# Substitutions in a minibinder against AdhR

A helical tyrosine, with arginines, an aspartate and an isoleucine close by, marks the binding site examined on AdhR, an HTH-type transcriptional regulator from Bacillota. All structures and changes in binding described here were predicted, not measured.

Target sequence: MKIKEVSEQYDITPDTLRYYERIGLIRNVPRDKNGIRNYSEENCNTIAFIKCMRSGNISIEGLTEYIELYNQGSRETYEARKAILIRERDRLKERMGAMQEALAYLNRKIATYDRWSK

Starting binder, 81 residues: SSIEDAFDKADGDEDKLVKVLLKLTKLSDDDESLAKIDSYLFPGDYGDDEDGPGDLSPEERKEYYKMARAIIKDILKKANQ

Structure prediction before any mutation:
Amino acid sequence: MKIKEVSEQYDITPDTLRYYERIGLIRNVPRDKNGIRNYSEENCNTIAFIKCMRSGNISIEGLTEYIELYNQGSRETYEARKAILIRERDRLKERMGAMQEALAYLNRKIATYDRWSK
Amino acid sequence: SSIEDAFDKADGDEDKLVKVLLKLTKLSDDDESLAKIDSYLFPGDYGDDEDGPGDLSPEERKEYYKMARAIIKDILKKANQ
């Protein structure tokens, strides 16, 4: 797939895709005979993974560490990669808890306005 | 801010610019803004064509750094809100 097609399919700008490649999140991107990027199925699976993790606010630093370990040996680094995911999951749970508390506060506050408006 | 000072002191030193960008990734989850800064700092890595941009003139490089600095300032402003 060409970069514009990938950009549209995954809703990621072309410059962000190039950025991910420059910092090592996307690796081994084939070039056609004219030197144009032609993303493989493996590249697209990695891009979907990156999008999912970044939507969950997994840091660029944590994601880079995970992908480096995966490329070193997915079987040999399984426990180290799992530890990174647990760390990032726990960070995400903490943020979600704070957001849930704020939402609960807003709902209670809005309800008091309904009682006041008699 | 210390990040703005580090950027100004980098003076085209690519290793120092990478350190600034790394600090920014801890302050912003806006990958489009981060990618834009990165593209201004390392424009040679963003070419897709065989005729990609040649070496930047000193004036062009100065303009790219000005653009990057403006985005850095915006990230820092949002992080302080």

Substitutions always refer to the binder, and the residues they contact belong to the target.

## A35V, D45E and Y46H

Binder A35, in helix 3, rested on target T16 and Y19. In the following loop, D45 touched R22, and Y46 touched D15, R18 and Y19. Predicted binding fell far below that of the starting design. No reliable complex emerged, so the loss could not be assigned to one substitution.

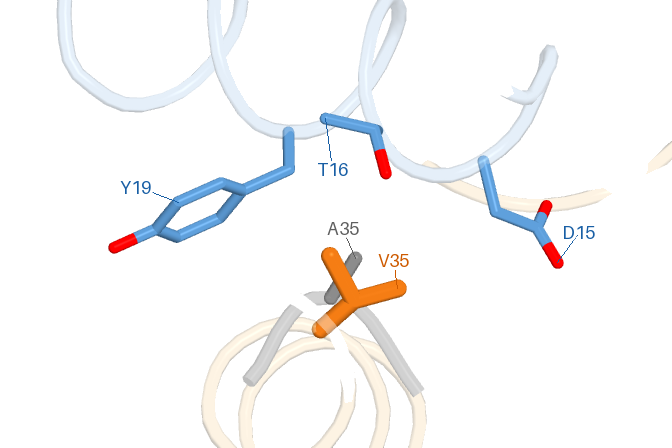
A35V beside target D15, T16 and Y19, with the old side chain gray, the new one orange and target residues blue. These views use one predicted model apiece and draw its polar contacts as dashes; the text counts only contacts that most of the models share.

## F42Q, D45Y and D48I

Loop residues F42 and D45 lay against target R22, while D48 formed a salt bridge with R37. This design was also predicted to bind far worse, with no dependable placement. Removing two carboxylates near arginines was one possible cause.

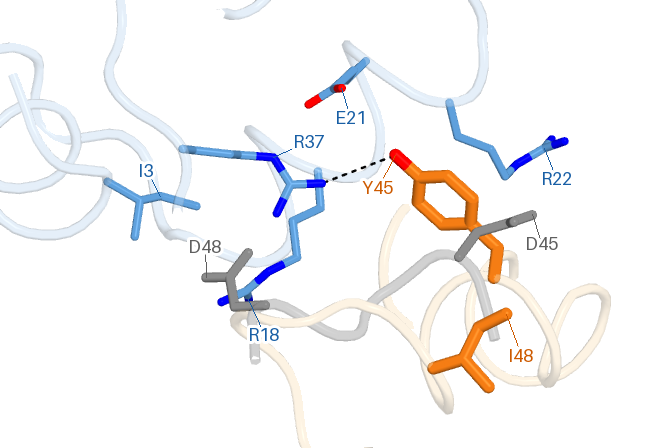
D45Y and D48I with target R18, R22 and R37.

## A35Q and F42W

A35 contacted target T16 and Y19, and F42 contacted R22. With these substitutions, binding was expected to weaken. W42 stayed on R22, while Q35 touched D15 and Y19 but left T16. The longer glutamine may have fitted less well, although tryptophan could have contributed.

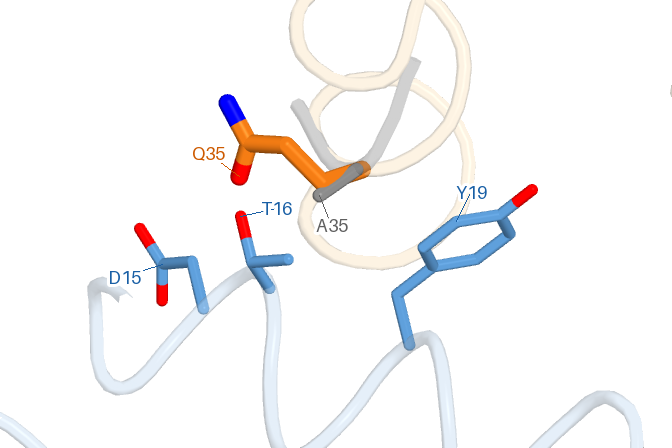
A35Q with target D15, T16 and Y19.

## L21N, E32S and A35E

Binder L21, in helix 2, grazed target R22, while E32 touched T13 and A35 touched T16 and Y19. Modelled engagement was greatly reduced. N21 reached Y19, but S32 had no stable partner. E35 hydrogen-bonded to T16 while bringing its negative charge near D15, a repulsion that may have outweighed the new bonds.

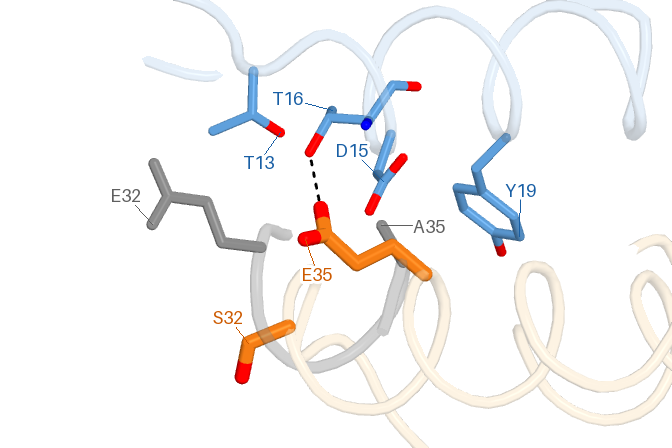
A35E and E32S with target T13, D15, T16 and Y19.

## D31F and E32Q

In helix 3, D31 hydrogen-bonded to target Y20 and paired with R54, while E32 touched T13. The substitutions were predicted to be strongly affinity-reducing, and the binder's position became uncertain. Phenylalanine could supply neither of the aspartate's polar interactions, which may explain the loss.

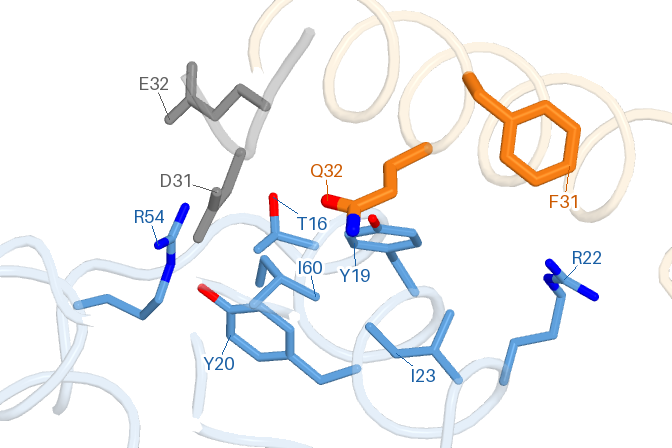
D31F and E32Q, laid onto the earlier design's pose, with target Y19, Y20 and R54.

## A35R and D49L

A35 sat against target T16 and Y19, and loop residue D49 brushed I36. The variant was computed to bind much less strongly than the starting design. R35 kept both partners and L49 reached P14, but the binder shifted and its D31 lost packing against Y20. Accommodating arginine may have displaced the helix.

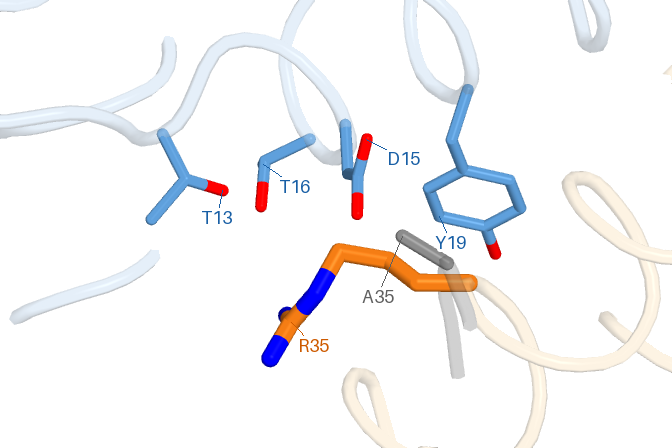
A35R with target T13, D15, T16 and Y19.

## A35V, D38Y and Y46D

A35 touched target T16 and Y19, D38 touched Y19 and paired with R22, and Y46 spanned D15, R18 and Y19. Predicted binding rose, and all three substitutions were carried forward.

V35 added contact with D15, Y38 covered R18, Y19 and R22, and D46 lay against R18. Binder D45 gained a salt bridge with R22 and a backbone hydrogen bond to R37, although D31 lost its hold on Y20. A more acidic loop plausibly suited the arginines. Valine at 35 was evidently tolerable here, despite its presence in the first design.

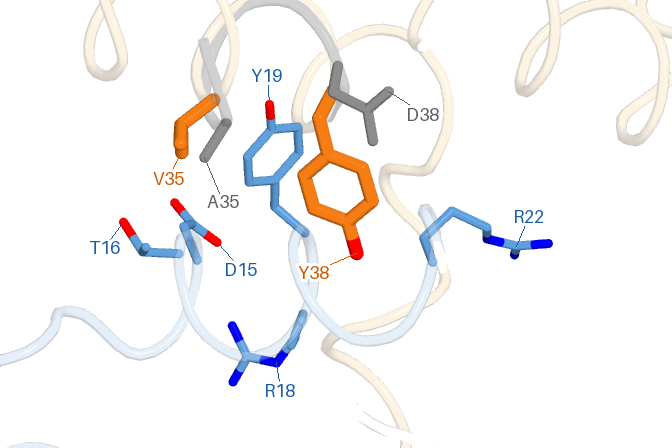
D38Y and A35V with target D15, T16, R18, Y19 and R22.

## Y38N and G47D

Y38 lay across target R18, Y19 and R22, whereas loop residue G47 had no lasting contact. The model placed binding above that of the best design so far, and both substitutions were kept. N38 retained Y19 and R22, and D47 had no steady partner. Elsewhere, binder L21 gained contact with Y19 and D48 paired with R37. A smaller residue at 38 may have let the binder settle, or the added charge may have helped.

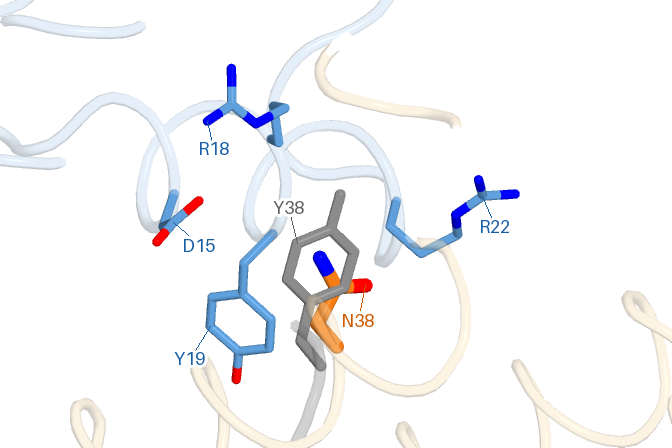
Y38N with target D15, R18, Y19 and R22.

## V35K and N38Q

V35 touched target D15, T16 and Y19, and N38 touched Y19 and R22. Binding was expected to weaken sharply, and no convincing complex formed. Lengthening both side chains may have crowded Y19, despite the possible attraction between lysine and D15.

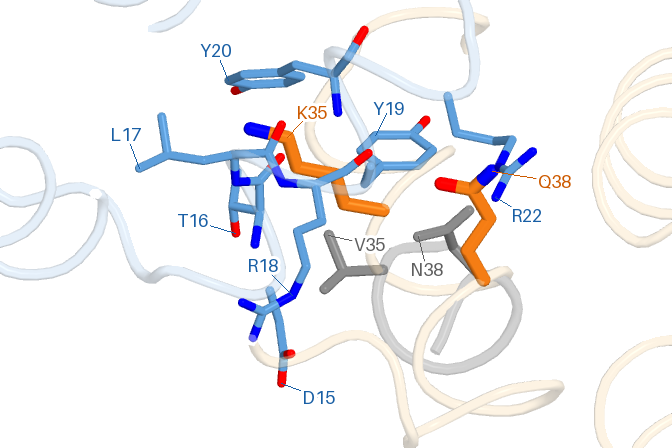
N38Q and V35K, laid onto the earlier design's pose, with target D15, T16, Y19 and R22.

## L21Q, D46E and D49N

L21 contacted target Y19 and I23, D46 contacted R18, and D49 had no regular partner. Predicted engagement was lower than for the best design so far. Q21 only skimmed Y19 and I23, and N49 grazed R18. E46 kept R18 but approached the like charge of D15. Lost hydrophobic packing and repulsion were both plausible costs.

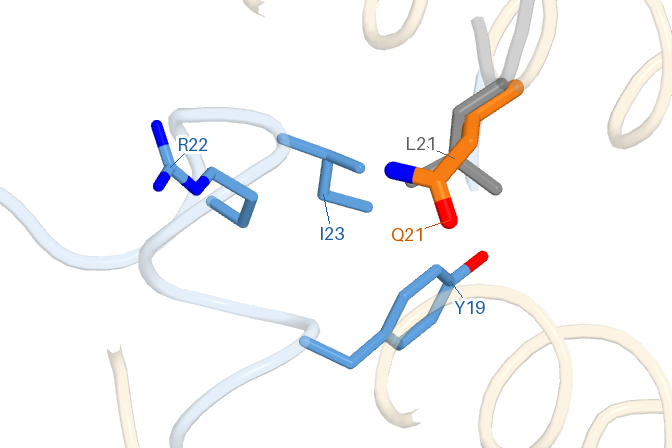
L21Q with target Y19, R22 and I23.

## L22F and K26D

In helix 2, binder L22 rested on target I23, and K26 on E61. The pair was computed to reduce affinity greatly. F22 kept the I23 contact, but D26 faced E61 with the same charge. That reversal was the more apparent liability, though it was not tested alone.

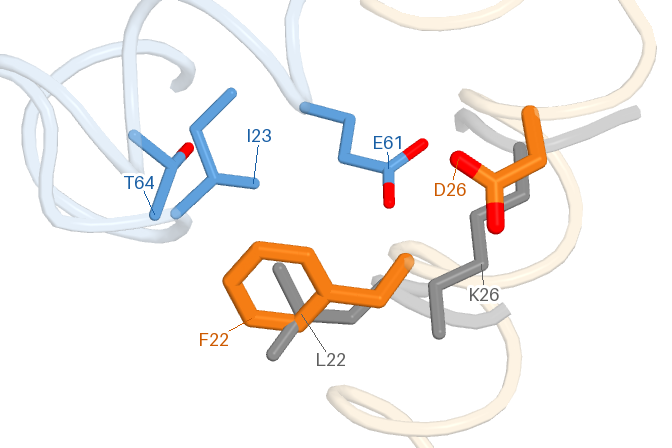
L22F and K26D with target I23, E61 and T64.

## D29N, L34I and V35M

Loop residue D29 lightly touched target R54 and S59, binder L34 lay on Y19, and V35 contacted D15, T16 and Y19. The variant was predicted to bind far less strongly and could not be placed reliably. Altered branching at 34 and extra length at 35 may have disturbed the fit around Y19.

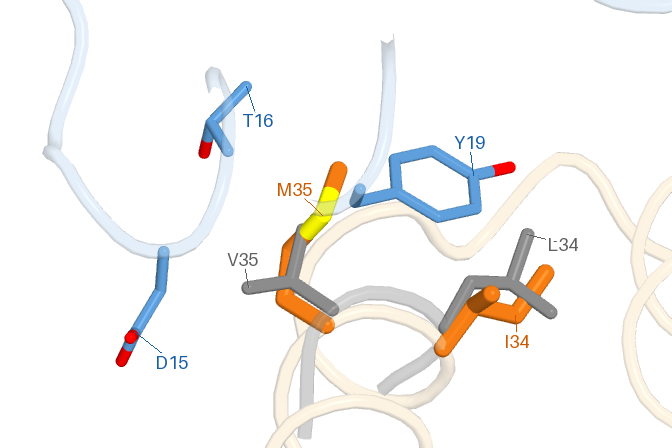
V35M and L34I with target D15, T16 and Y19.

## T25L and V35H

T25, in helix 2, touched target I60, and V35 occupied the spot beside D15, T16 and Y19. Modelled binding dropped steeply, leaving no trustworthy arrangement. Both replacements were bulkier, and the histidine ring in particular may have lacked room.

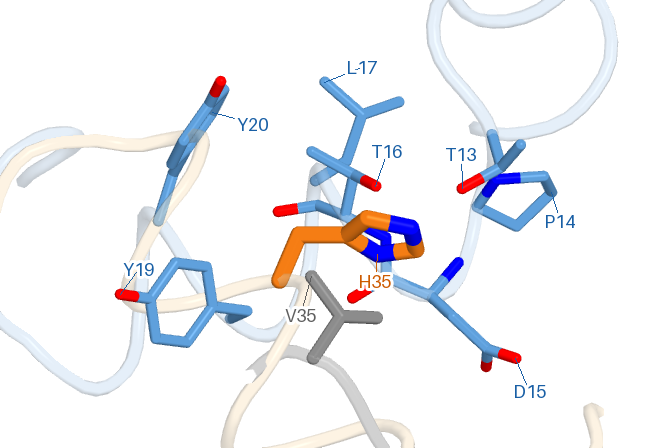
V35H, laid onto the earlier design's pose, with target D15, T16, Y19 and Y20.

## F42W and D48R

F42 touched target R22. D48 contacted I36 and held R37 through a salt bridge and a hydrogen bond to its backbone. Predicted binding was far worse than for the best design so far. W42 remained on R22, but R48 found no stable partner and binder D46 left R18. The loop apparently lost an anchor without gaining a replacement.

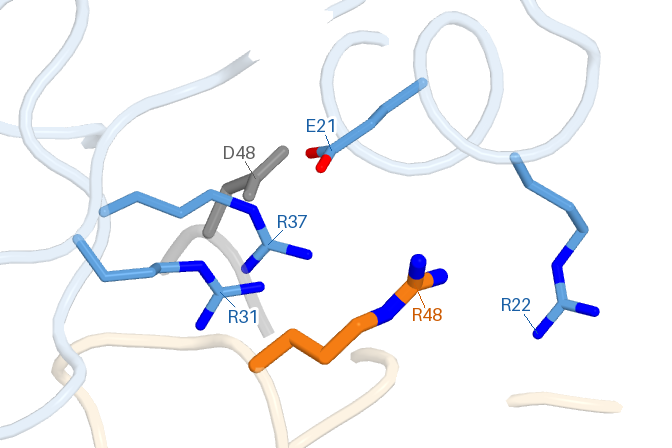
D48R with target E21, R22, R31 and R37, the old binder laid onto the new pose.

## L21Y and D47E

L21 rested on target Y19 and I23, while D47 had no persistent contact. Binding was expected to weaken. Y21 kept Y19 but exchanged I23 for R22, and E47 remained unengaged. Helix 2 lost its contacts from V18, T25 and K26 to target R22, I60 and E61, respectively. The larger ring may have lifted that helix, offsetting new polar contacts elsewhere.

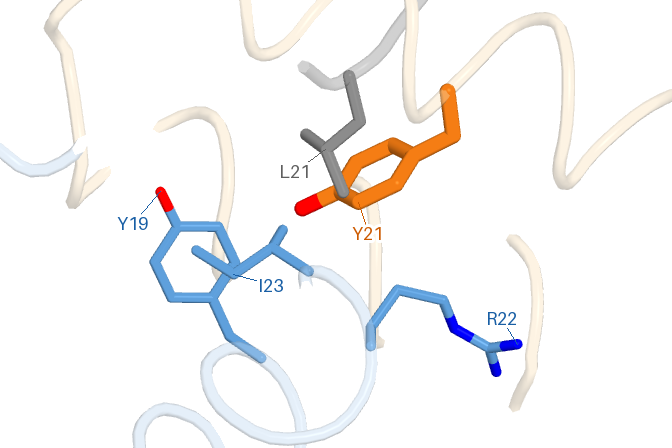
L21Y with target Y19, R22 and I23.

## V35A and D48K

V35 touched target D15, T16 and Y19, while D48 held I36 and R37. Computed engagement improved on the best design so far, and both substitutions were carried forward.

A35 kept all three partners, and K48 lay against target N34, hydrogen-bonding to its backbone. Binder D31 gained Y19 and recovered its hydrogen bond to Y20, and D47 reached I36. Alanine may have let helix 3 sit closer. Unlike arginine at 48, lysine found a new partner, so positive charge alone was an unlikely explanation.

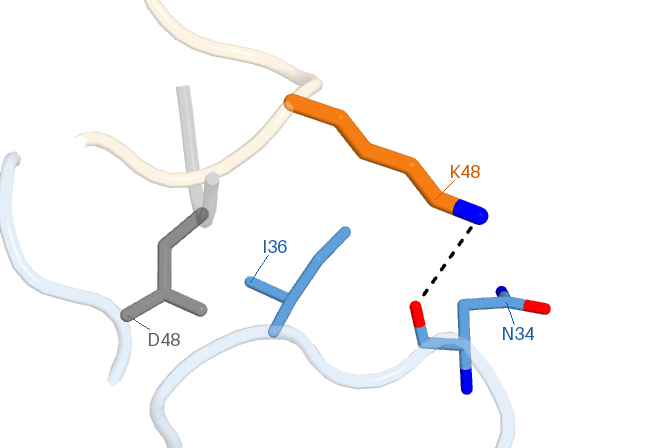
D48K with target N34 and I36, the old binder laid onto the new pose.

## L34I and A35G

Binder L34 lay on target Y19, and A35 on D15, T16 and Y19. The substitutions were predicted to be strongly affinity-reducing, with no well-defined complex. Glycine removed the contacting methyl group, and both replacements favor helices less than the originals, so helix 3 may have been destabilized.

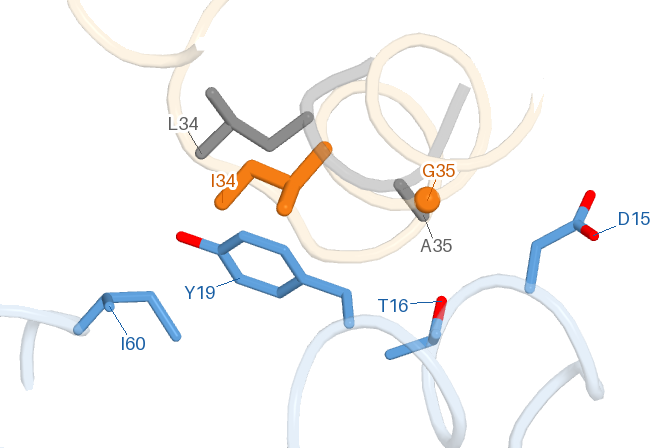
A35G and L34I with target D15, T16, Y19 and I60.

## L34A and A35L

L34 and A35 both touched target Y19, with A35 also meeting D15 and T16. The exchanged variant was computed to bind much less strongly, and its placement was unresolved. The swap preserved composition, suggesting that it mattered which position carried the bulk.

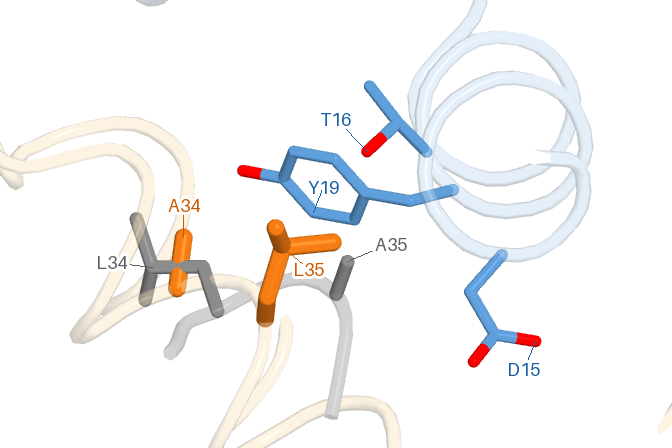
A35L and L34A with target D15, T16 and Y19.

## What the predictions favor

The best design overall came from V35A and D48K, and differed from the start by D38N, Y46D, G47D and D48K. Its interface was modelled with confidence, and its predicted binding was far better than at the start.

Final sequence: SSIEDAFDKADGDEDKLVKVLLKLTKLSDDDESLAKINSYLFPGDDDKDEDGPGDLSPEERKEYYKMARAIIKDILKKANQ

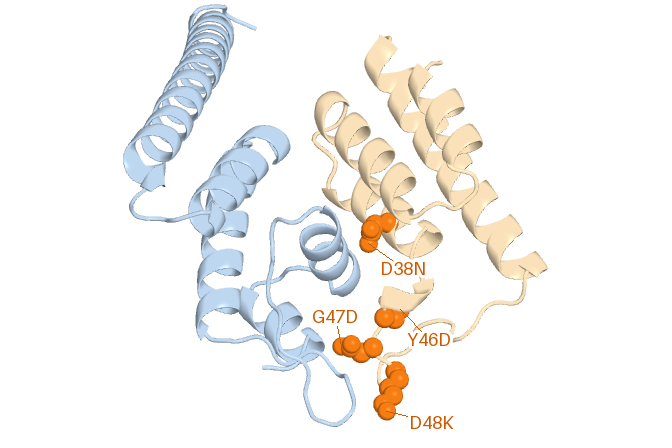
The final complex, with the target pale blue, the binder pale orange and side chains that differ from the start as orange spheres.

The predictions favored a close fit around target Y19, made by leucines at binder positions 21 and 34, alanine or valine at 35, and a compact asparagine at 38. Binder L21 and L22 covered I23, T25 met I60, and V18 and F42 lay against R22. Binder D31 secured Y20 and R54 through a hydrogen bond and a salt bridge.

The target's arginines were best matched by an acidic loop. In the final model, binder D45 paired with R22, D46 and E50 with R18, and D47 with R31 and R37. Binder K48 added a hydrogen bond to the backbone of target N34.

The predictions disfavored designs with glycine or anything larger than valine at 35, replacements for L21, L34 or D31, tryptophan at 42, or carboxylates brought close to target D15 or E61. Because substitutions were always made in groups, each preference remained an inference.